# Substitutions in a minibinder against a DUF3783 protein

The target was a DUF3783 domain-containing protein from *Acetoanaerobium*.

Target sequence: MEKIILYGLNDERTKQIHELLNNHGFENIKFISNEMSNCITGFLHDLDGYTPDRKDGVKAPEIEFMMISGFDGERINQLVSAFKTNQIERPVTSALTPSNKDWIFADLVNEVYEEHLYMTSQMNNQK

Starting binder: MDEIEEFIYKFKNDVQGLEKSPKEDDIEYIEELIFLTRLYIQYLESQAEKASGPERKKIIELIKELEELLKKLRKILKKLKKKKQ

Modelled complex:
């Protein structure tokens, strides 16, 4: 079962990306609030065997984040192409893996975001 | 699976060309390839967990090929970013 989790979008970006995804045949979309960001990633993806456990005092950074699960290679390519051909900026993105399904979602967002900041900082510092 | 094999087949030549003559105009393209390659690796890791025998070995080989391509792409990107410093 394909699933797309979206986090941290403002109202305008939510409408833009939601319409893009629906127009390209991606329908199983779940929006995660900051209040839900301290849940286990596998629970948020509705995987069997995950409890609604939360890590108190942990919240994701306020950034755009997209996470996918249940996609095969063709569907990954279609998703990436939808954003590119429509010139819509992608959120920072990850796919569900055997390792990251057990992470607290907020910790995962922060880890991926730190790598993104490092890459972006290298480019922005040269401007 | 066939999409990922085709992706690897097609872009090996692109990466070779980029290694020889990297240009600042290629930064966005390289970042797109890194992005897609990362997602393919993540997908294949999930498939490897479910697979066994020869199928698992094939998937692990594909992961290794993608990891090698990812290393090359990251090296090229690092060189391009050093030029801009």
């Amino acid at each position: 079962m394909e699933k797309i989790i979206l986090y941290g979008l403002n109202d305008e970006r939510t409408k833009q990306i939601h319409e893009l995804l629906n127009n390209h045949g991606f329908e199983n979309i779940k929006f995660i609030s900051n209040e839900m960001s301290n849940c286990i990633t596998g629970f948020l993806h509705d995987l069997d065997g995950y409890t609604p456990d939360r890590k108190d005092g942990v919240k994701a950074p306020e950034i755009e984040f997209m996470m996918i699960s249940g996609f095969d290679g063709e569907r990954i390519n279609q998703l990436v192409s939808a954003f590119k051909t429509n010139q819509i900026e992608r959120p920072v993105t990850s796919a569900l893996t055997p390792s990251n399904k057990d992470w607290i979602f907020a910790d995962l967002v922060n880890e991926v975001y730190e790598e993104h900041l490092y890459m972006t900082s290298q480019m922005n510092n040269q401007k | 699976m066939d999409e990922i094999e085709e992706f690897i087949y097609k872009f090996k030549n692109d990466v070779q060309g980029l290694e020889k003559s990297p240009k600042e105009d290629d930064i966005e393209y390289i970042e797109e390839l890194i992005f897609l390659t990362r997602l393919y690796i993540q997908y294949l890791e999930s498939q490897a967990e479910k697979a066994s025998g020869p199928e698992r070995k094939k998937i692990i080989e594909l992961i290794k090929e993608l990891e090698e391509l990812l290393k090359k792409l990251r090296k090229i990107l690092k060189k391009l970013k050093k030029k801009k410093q």

Nothing here was measured: all structures and effects on binding came from computational prediction.

## Variant 1

Glu3Asp, Glu32Lys and Gln85Phe together lowered predicted affinity sharply, leaving the starting binder as the incumbent, the best design to date. Glu3, in the binder's first helix, had rested against the target's Glu74, and Glu32, in the second, had formed a salt bridge with the target's Arg90. Terminal Gln85 had no stable contact. Lysine facing arginine could be repulsive, but the variant could not be placed reliably on the target.

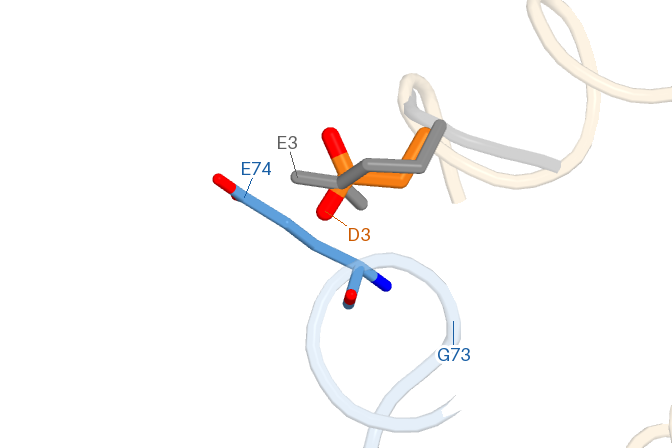
Glu3Asp beside the target's Gly73 and Glu74, with the old side chain gray, the new one orange and target residues blue. These views use one predicted model apiece and draw its polar contacts as dashes; only those that persist from model to model count as bonds in the text.

## Variant 2

With Glu32Ile, Glu45Asp and Lys81Arg, predicted affinity fell steeply, and no dependable complex emerged. Isoleucine could not preserve the salt bridge to the target's Arg90, a possible cause. The other substitutions conserved charge: Glu45 had only grazed the target's Thr97 and Pro98, while Lys81, in the binder's third helix, had hydrogen-bonded to the target's Met119 backbone.

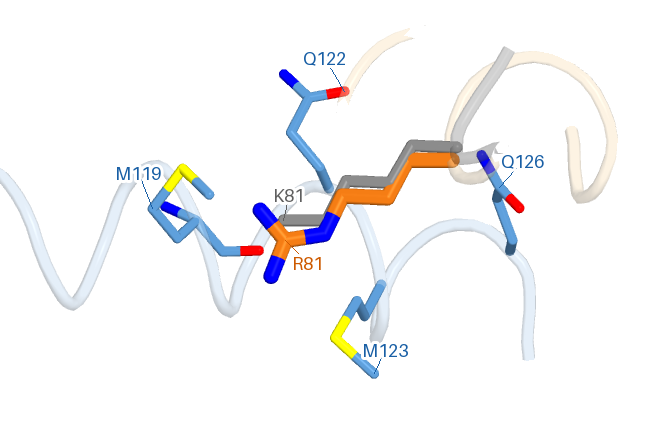
Lys81Arg, overlaid on the incumbent's pose, near the target's Met119, Gln122 and Met123.

## Variant 3

Combining Tyr40Asn, Ser46Asn and Lys84Ala reduced predicted affinity. The ring of Tyr40, in the second helix, had covered the target's Gly73 and Ile76, whereas asparagine merely brushed Gly73. Asn46 preserved serine's hydrogen bond to the target's Leu96 backbone, and Ala84 gave up only a marginal contact. Losing the ring was therefore a plausible explanation.

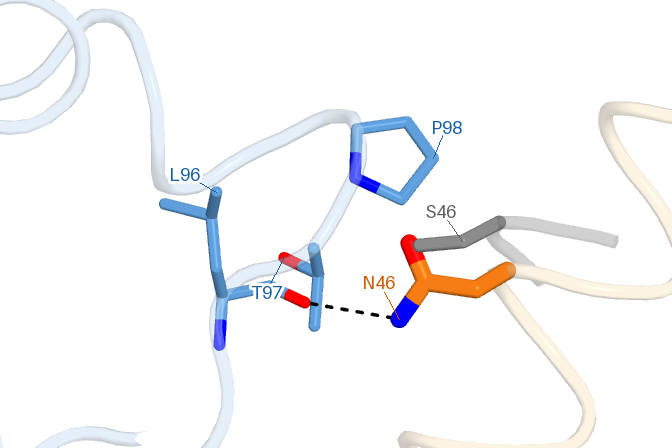
Ser46Asn beside the target's Leu96, Thr97 and Pro98.

## Variant 4

The substitutions Glu3Ala, Lys81Val and Gln85Lys brought a fall in predicted affinity. Alanine removed a nearby like charge but also lost contact with the target's Glu74. Val81 still touched the target's Gln122 and Met123, although it could not hydrogen-bond to Met119. Position 85 remained unengaged. Relieving the apparent repulsion was not enough to improve this combination.

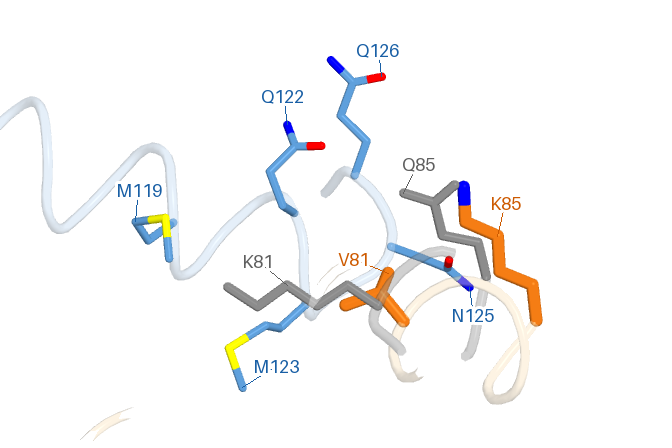
Lys81Val and Gln85Lys near the target's Met119, Gln122, Met123 and Gln126.

## Variant 5

Phe35Trp, Lys81Val and Lys84Thr left predicted affinity essentially unchanged, and the incumbent stayed. Phe35, in the second helix, had lain against the target's Val80, Arg90 and Thr93. The larger indole reached Val92, Val112, His116 and Met119 instead, perhaps trading one patch for a comparable one. Val81 touched the target's Met123, and Thr84 had no stable partner. The recurrence of Val81 suggested that lysine's hydrogen bond was dispensable.

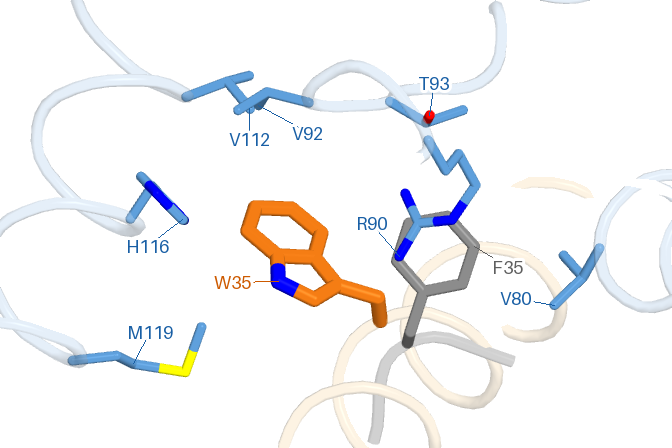
Phe35Trp among the target's Val80, Arg90, Val92, Thr93, Val112, His116 and Met119.

## Variant 6

When Tyr43His, Glu45Val and Ser46Ile were introduced into the second helix, predicted affinity fell. The binder adopted a different pose. Tyr43 had contacted the target's Phe71, Asp72 and Ile76, but histidine hydrogen-bonded to the Gly73 backbone. Val45 met the target's Pro98, and Ile46 met Gly70. Isoleucine could not supply serine's hydrogen bond to the target's Leu96, which may have encouraged the shift.

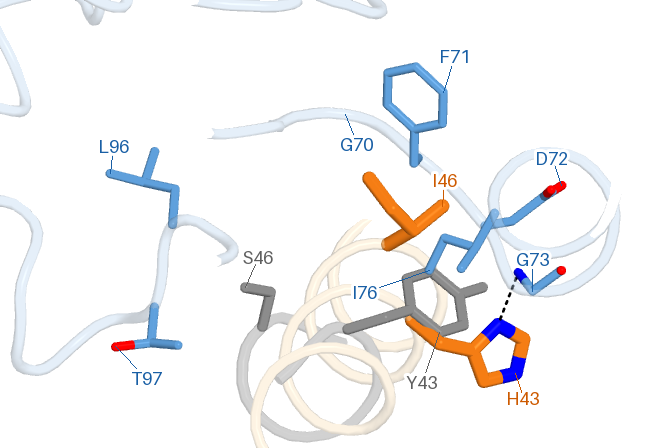
Tyr43His and Ser46Ile with the target's Gly70, Phe71, Asp72, Gly73, Ile76 and Leu96.

## Variant 7

Phe35Leu, Arg38Lys and Tyr43His raised predicted affinity, and all three were carried into a new incumbent. Leu35 maintained contact with the target's Val80 and Arg90. Lys38 exchanged arginine's hydrogen bond to the target's Thr93 backbone for a salt bridge with Glu115. His43 hydrogen-bonded to the target's Phe71 backbone while still touching Asp72 and Ile76, and the binder's Tyr40 gained a backbone hydrogen bond to Gly73.

These polar pairings may have produced the gain, though none was tested alone. Tyr43His had also appeared in variant 6, so its companions mattered to the outcome.

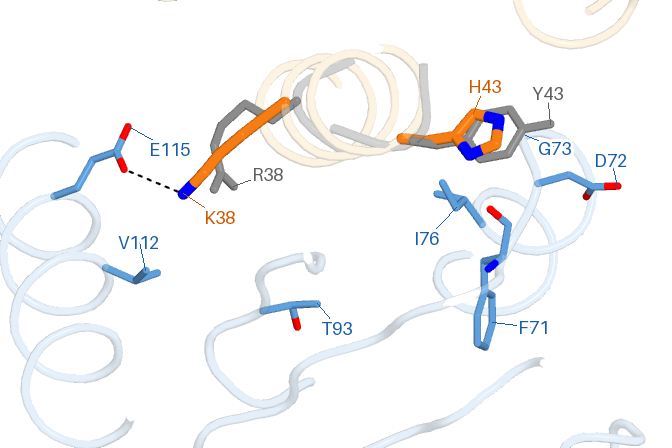
Tyr43His and Arg38Lys with the target's Phe71, Asp72, Ile76, Thr93 and Glu115.

## Variant 8

After Tyr40Glu, Lys82Glu and Gln85Tyr, predicted affinity dropped markedly. Glu40 lost tyrosine's hydrogen bond and scarcely reached the target's Gly73 and Ile76, while the binder's Ile4 also left Gly73. Positions 82 and 85 made little or no contact before or after. A carboxylate was probably a poor replacement for a ring over this nonpolar patch, especially with acidic target residues nearby.

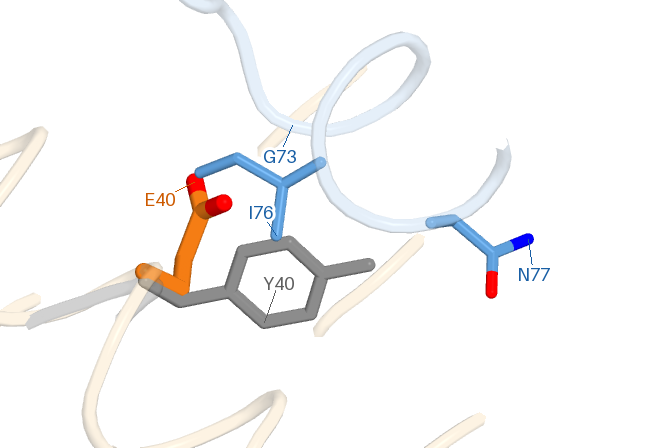
Tyr40Glu beside the target's Gly73, Ile76 and Asn77.

## Variant 9

A variant carrying Ile4Val, Leu39Phe and Glu49Ile suffered a large fall in predicted affinity and had no trustworthy pose. Leu39, midway along the second helix, had nestled among the target's Ile76, Thr93, Ser94 and Ala95, where a rigid ring might not fit. However, Val4 also shortened a side chain touching the target's Gly73, and Ile49 could not retain the salt bridge to its Lys101.

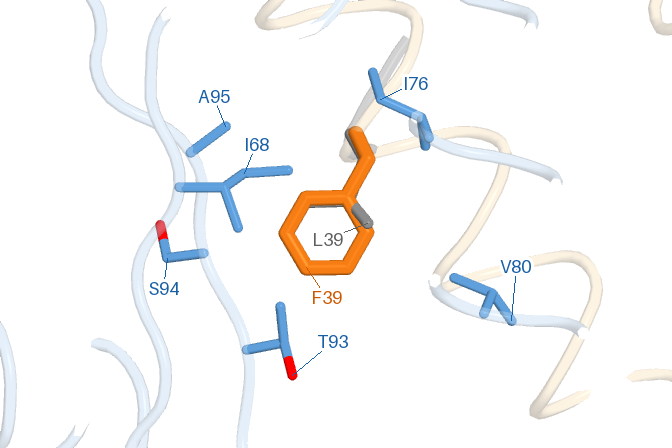
Leu39Phe, overlaid on the incumbent's pose, among the target's Ile76, Thr93, Ser94 and Ala95.

## Variant 10

Glu3Asp, Glu32Gln and Gln85Leu caused predicted affinity to fall. In the incumbent, Glu32 paired with the target's Lys84. Neutral glutamine retained contact with Lys84 and Val80 but lost the salt bridge, although the binder's Glu28 formed one instead. The shorter Asp3 no longer rested on the target's Gly73 and Glu74, yet stayed near the like charge of Asp72. Leu85 had no stable contact. Either glutamate substitution could have been responsible.

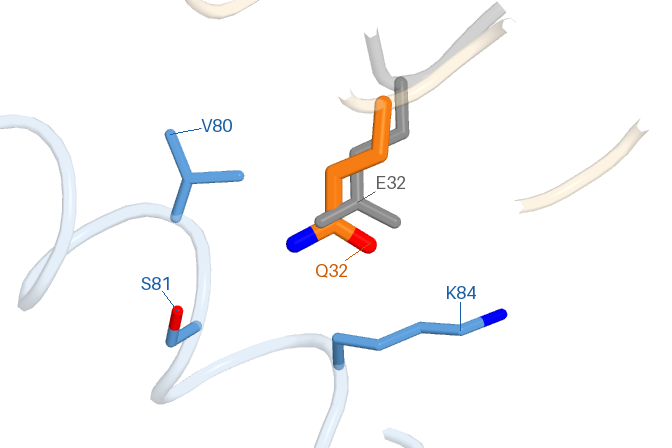
Glu32Gln beside the target's Val80, Ser81 and Lys84.

## Variant 11

With Leu39Trp, Lys81Leu and Gln85Asn in place, predicted affinity fell substantially. The pose changed, and Trp39 lay against the target's Thr97, Asn100, Trp103, Leu108 and Glu111, with a hydrogen bond to Ser94. Leu81 gained contact with the target's Met123, while Asn85 stayed free. Tryptophan probably did not fit leucine's site, and its new contacts appeared not to compensate.

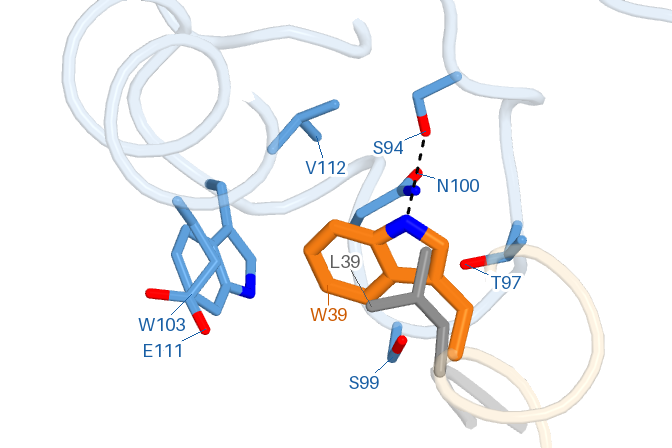
Leu39Trp, with the incumbent overlaid on the new pose, near the target's Ser94, Thr97, Asn100, Trp103 and Glu111.

## Variant 12

Lys38Tyr, Leu39Tyr and Lys84Leu produced a severe fall in predicted affinity, with no credible placement on the target. Tyr38 lacked the charge that had paired with the target's Glu115, and Tyr39 again put a ring in leucine's place. Both were plausible causes, whereas the binder's Lys84 had no stable contact to lose.

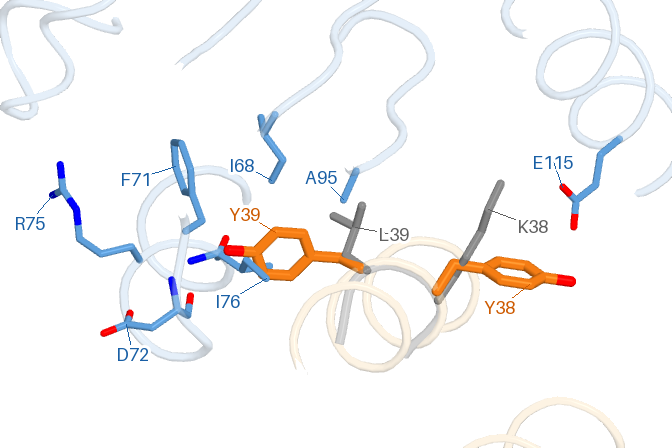
Leu39Tyr and Lys38Tyr, overlaid on the incumbent's pose, near the target's Phe71, Ile76, Ala95 and Glu115.

## Variant 13

Under Leu35Gln, His43Asn and Gln85Ser, predicted affinity fell a long way. Gln35 abandoned the target's Val80 and Arg90 and only skimmed Met119. Asn43 preserved the hydrogen bond to the target's Phe71 backbone, and Ser85 remained unengaged. The binder's Glu32 switched partners from Lys84 to Arg90. Since phenylalanine, tryptophan and leucine had all been accommodated at position 35, its loss of hydrophobic character was the likeliest cause.

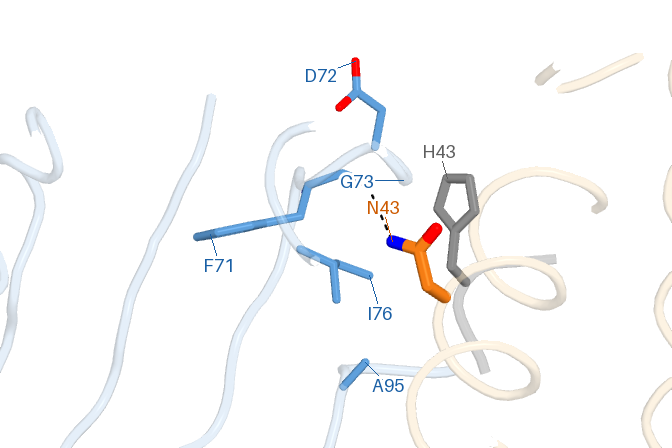
His43Asn beside the target's Phe71, Asp72 and Ile76.

## Variant 14

The combination of Leu39Thr, Tyr40Ile and Leu77Phe lowered predicted affinity greatly and left the binding geometry uncertain. Small, polar threonine may have underfilled leucine's site, while isoleucine could not reproduce tyrosine's hydrogen bond to the target's Gly73. Both also branch at the beta carbon, which is less favorable in a helix. Leu77, in the third helix, had no stable target contact in the incumbent.

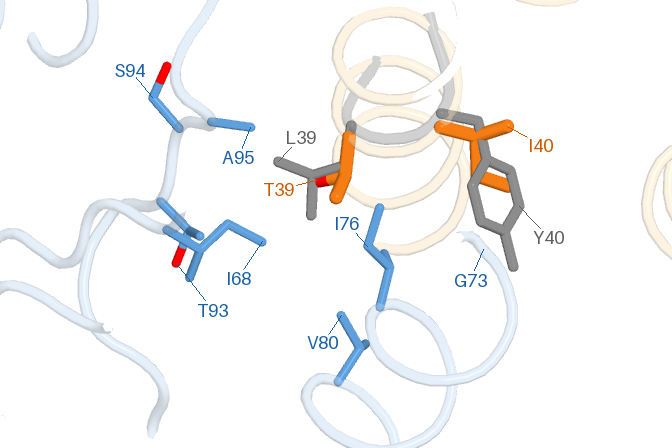
Leu39Thr and Tyr40Ile, overlaid on the incumbent's pose, near the target's Gly73, Ile76, Thr93 and Ala95.

## Variant 15

For Leu39Ile, Tyr40Thr and Lys82Gln, predicted affinity fell heavily, and no reliable complex was obtained. Lys82 had made no stable contact, which pointed toward the other two positions. Isoleucine matches leucine in size but not shape, so it may have fitted poorly against the target's Ile76 and Ala95. The simultaneous loss of the Tyr40 ring could equally have explained the result.

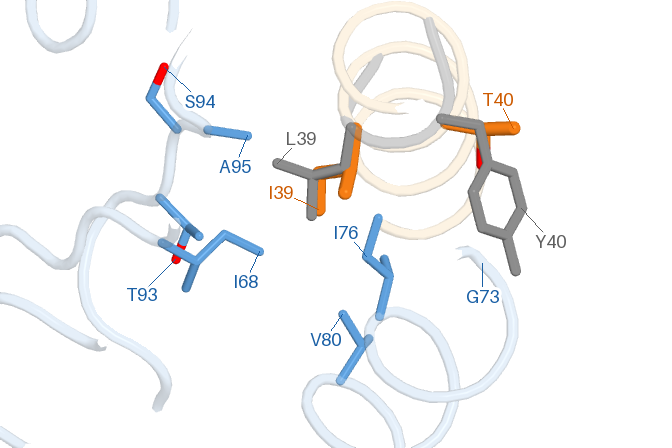
Leu39Ile and Tyr40Thr, overlaid on the incumbent's pose, near the target's Gly73, Ile76, Thr93 and Ala95.

## Variant 16

Glu31Asp, Tyr40His and His43Asn held predicted affinity roughly level, so the incumbent remained. Position 31 was unengaged with either acid. His40 still covered the target's Gly73 and Ile76, and hydrogen-bonded to Asn77 instead of Gly73, suggesting that another ring could serve there. Asn43 again bonded to the target's Phe71 backbone, and its tolerance here strengthened the case against Gln35 in variant 13.

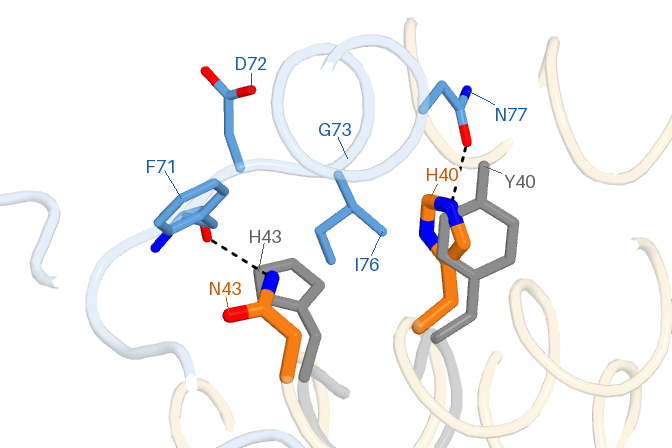
His43Asn and Tyr40His with the target's Phe71, Gly73, Ile76 and Asn77.

## Variant 17

With Tyr29Asp, Glu31Leu and Gln42Ala, predicted affinity rose, and this variant became the incumbent. Unlike the glutamate it replaced, Leu31 lay against the target's Met119. Nearby in the second helix, Ile34 and Ile27 gained contacts with the target's Met119 and Met123, respectively. Previously unengaged position 29 now grazed the target's Lys84.

Ala42 still touched the target's Ala95 but surrendered glutamine's hydrogen bonds to Ser94 and Ala95. The binder's Tyr40 and Ser46 also lost their hydrogen bonds. The added hydrophobic contact may have outweighed these losses, although no substitution was isolated.

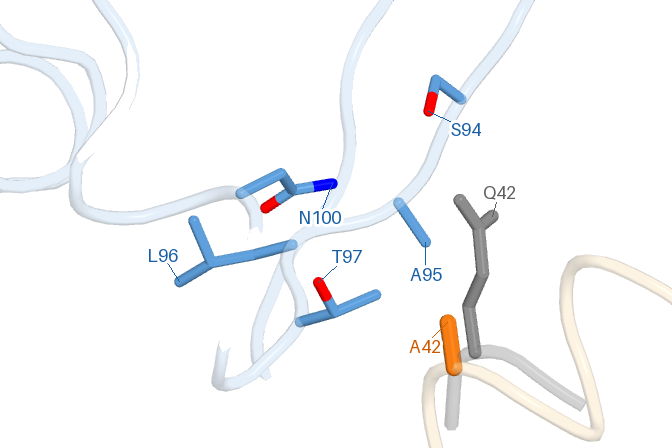
Gln42Ala beside the target's Ser94, Ala95 and Thr97.

## The resulting design

Variant 17 was the best overall, with a confidently modelled interface and predicted affinity far above that of the starting binder. It carried Tyr29Asp, Glu31Leu, Phe35Leu, Arg38Lys, Gln42Ala and Tyr43His, all in the second helix.

Final binder: MDEIEEFIYKFKNDVQGLEKSPKEDDIEDILELILLTKLYIAHLESQAEKASGPERKKIIELIKELEELLKKLRKILKKLKKKKQ

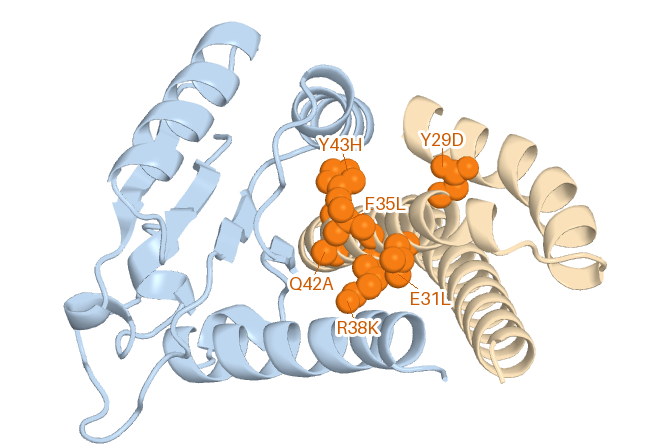
The final complex, with the target pale blue, the binder pale orange and side chains that differ from the start shown as orange spheres.

## What the predictions favored

Because substitutions came in groups, these preferences are inferences. The predictions favored a hydrophobic face on the binder's second helix: leucine at 39 against the target's Ile76 and Thr93 through Ala95, a nonpolar residue at 35 near Val80, and Ile27, Leu31 and Ile34 against the Met119 and Met123 patch. Position 40 suited tyrosine or histidine over the target's Gly73 and Ile76. Position 43 suited histidine or asparagine, able to hydrogen-bond to the target's Phe71 backbone, and alanine sufficed at 42.

Around this core, the favored design paired the binder's Glu32, Lys38 and Glu49 with the target's Lys84, Glu115 and Lys101, respectively. Changes to avoid were those seen only in variants with lower predicted affinity, notably replacing Leu39 with either larger or beta-branched residues, removing the ring at 40, placing glutamine at 35, neutralizing or reversing those paired charges, and replacing Glu3 or Ser46.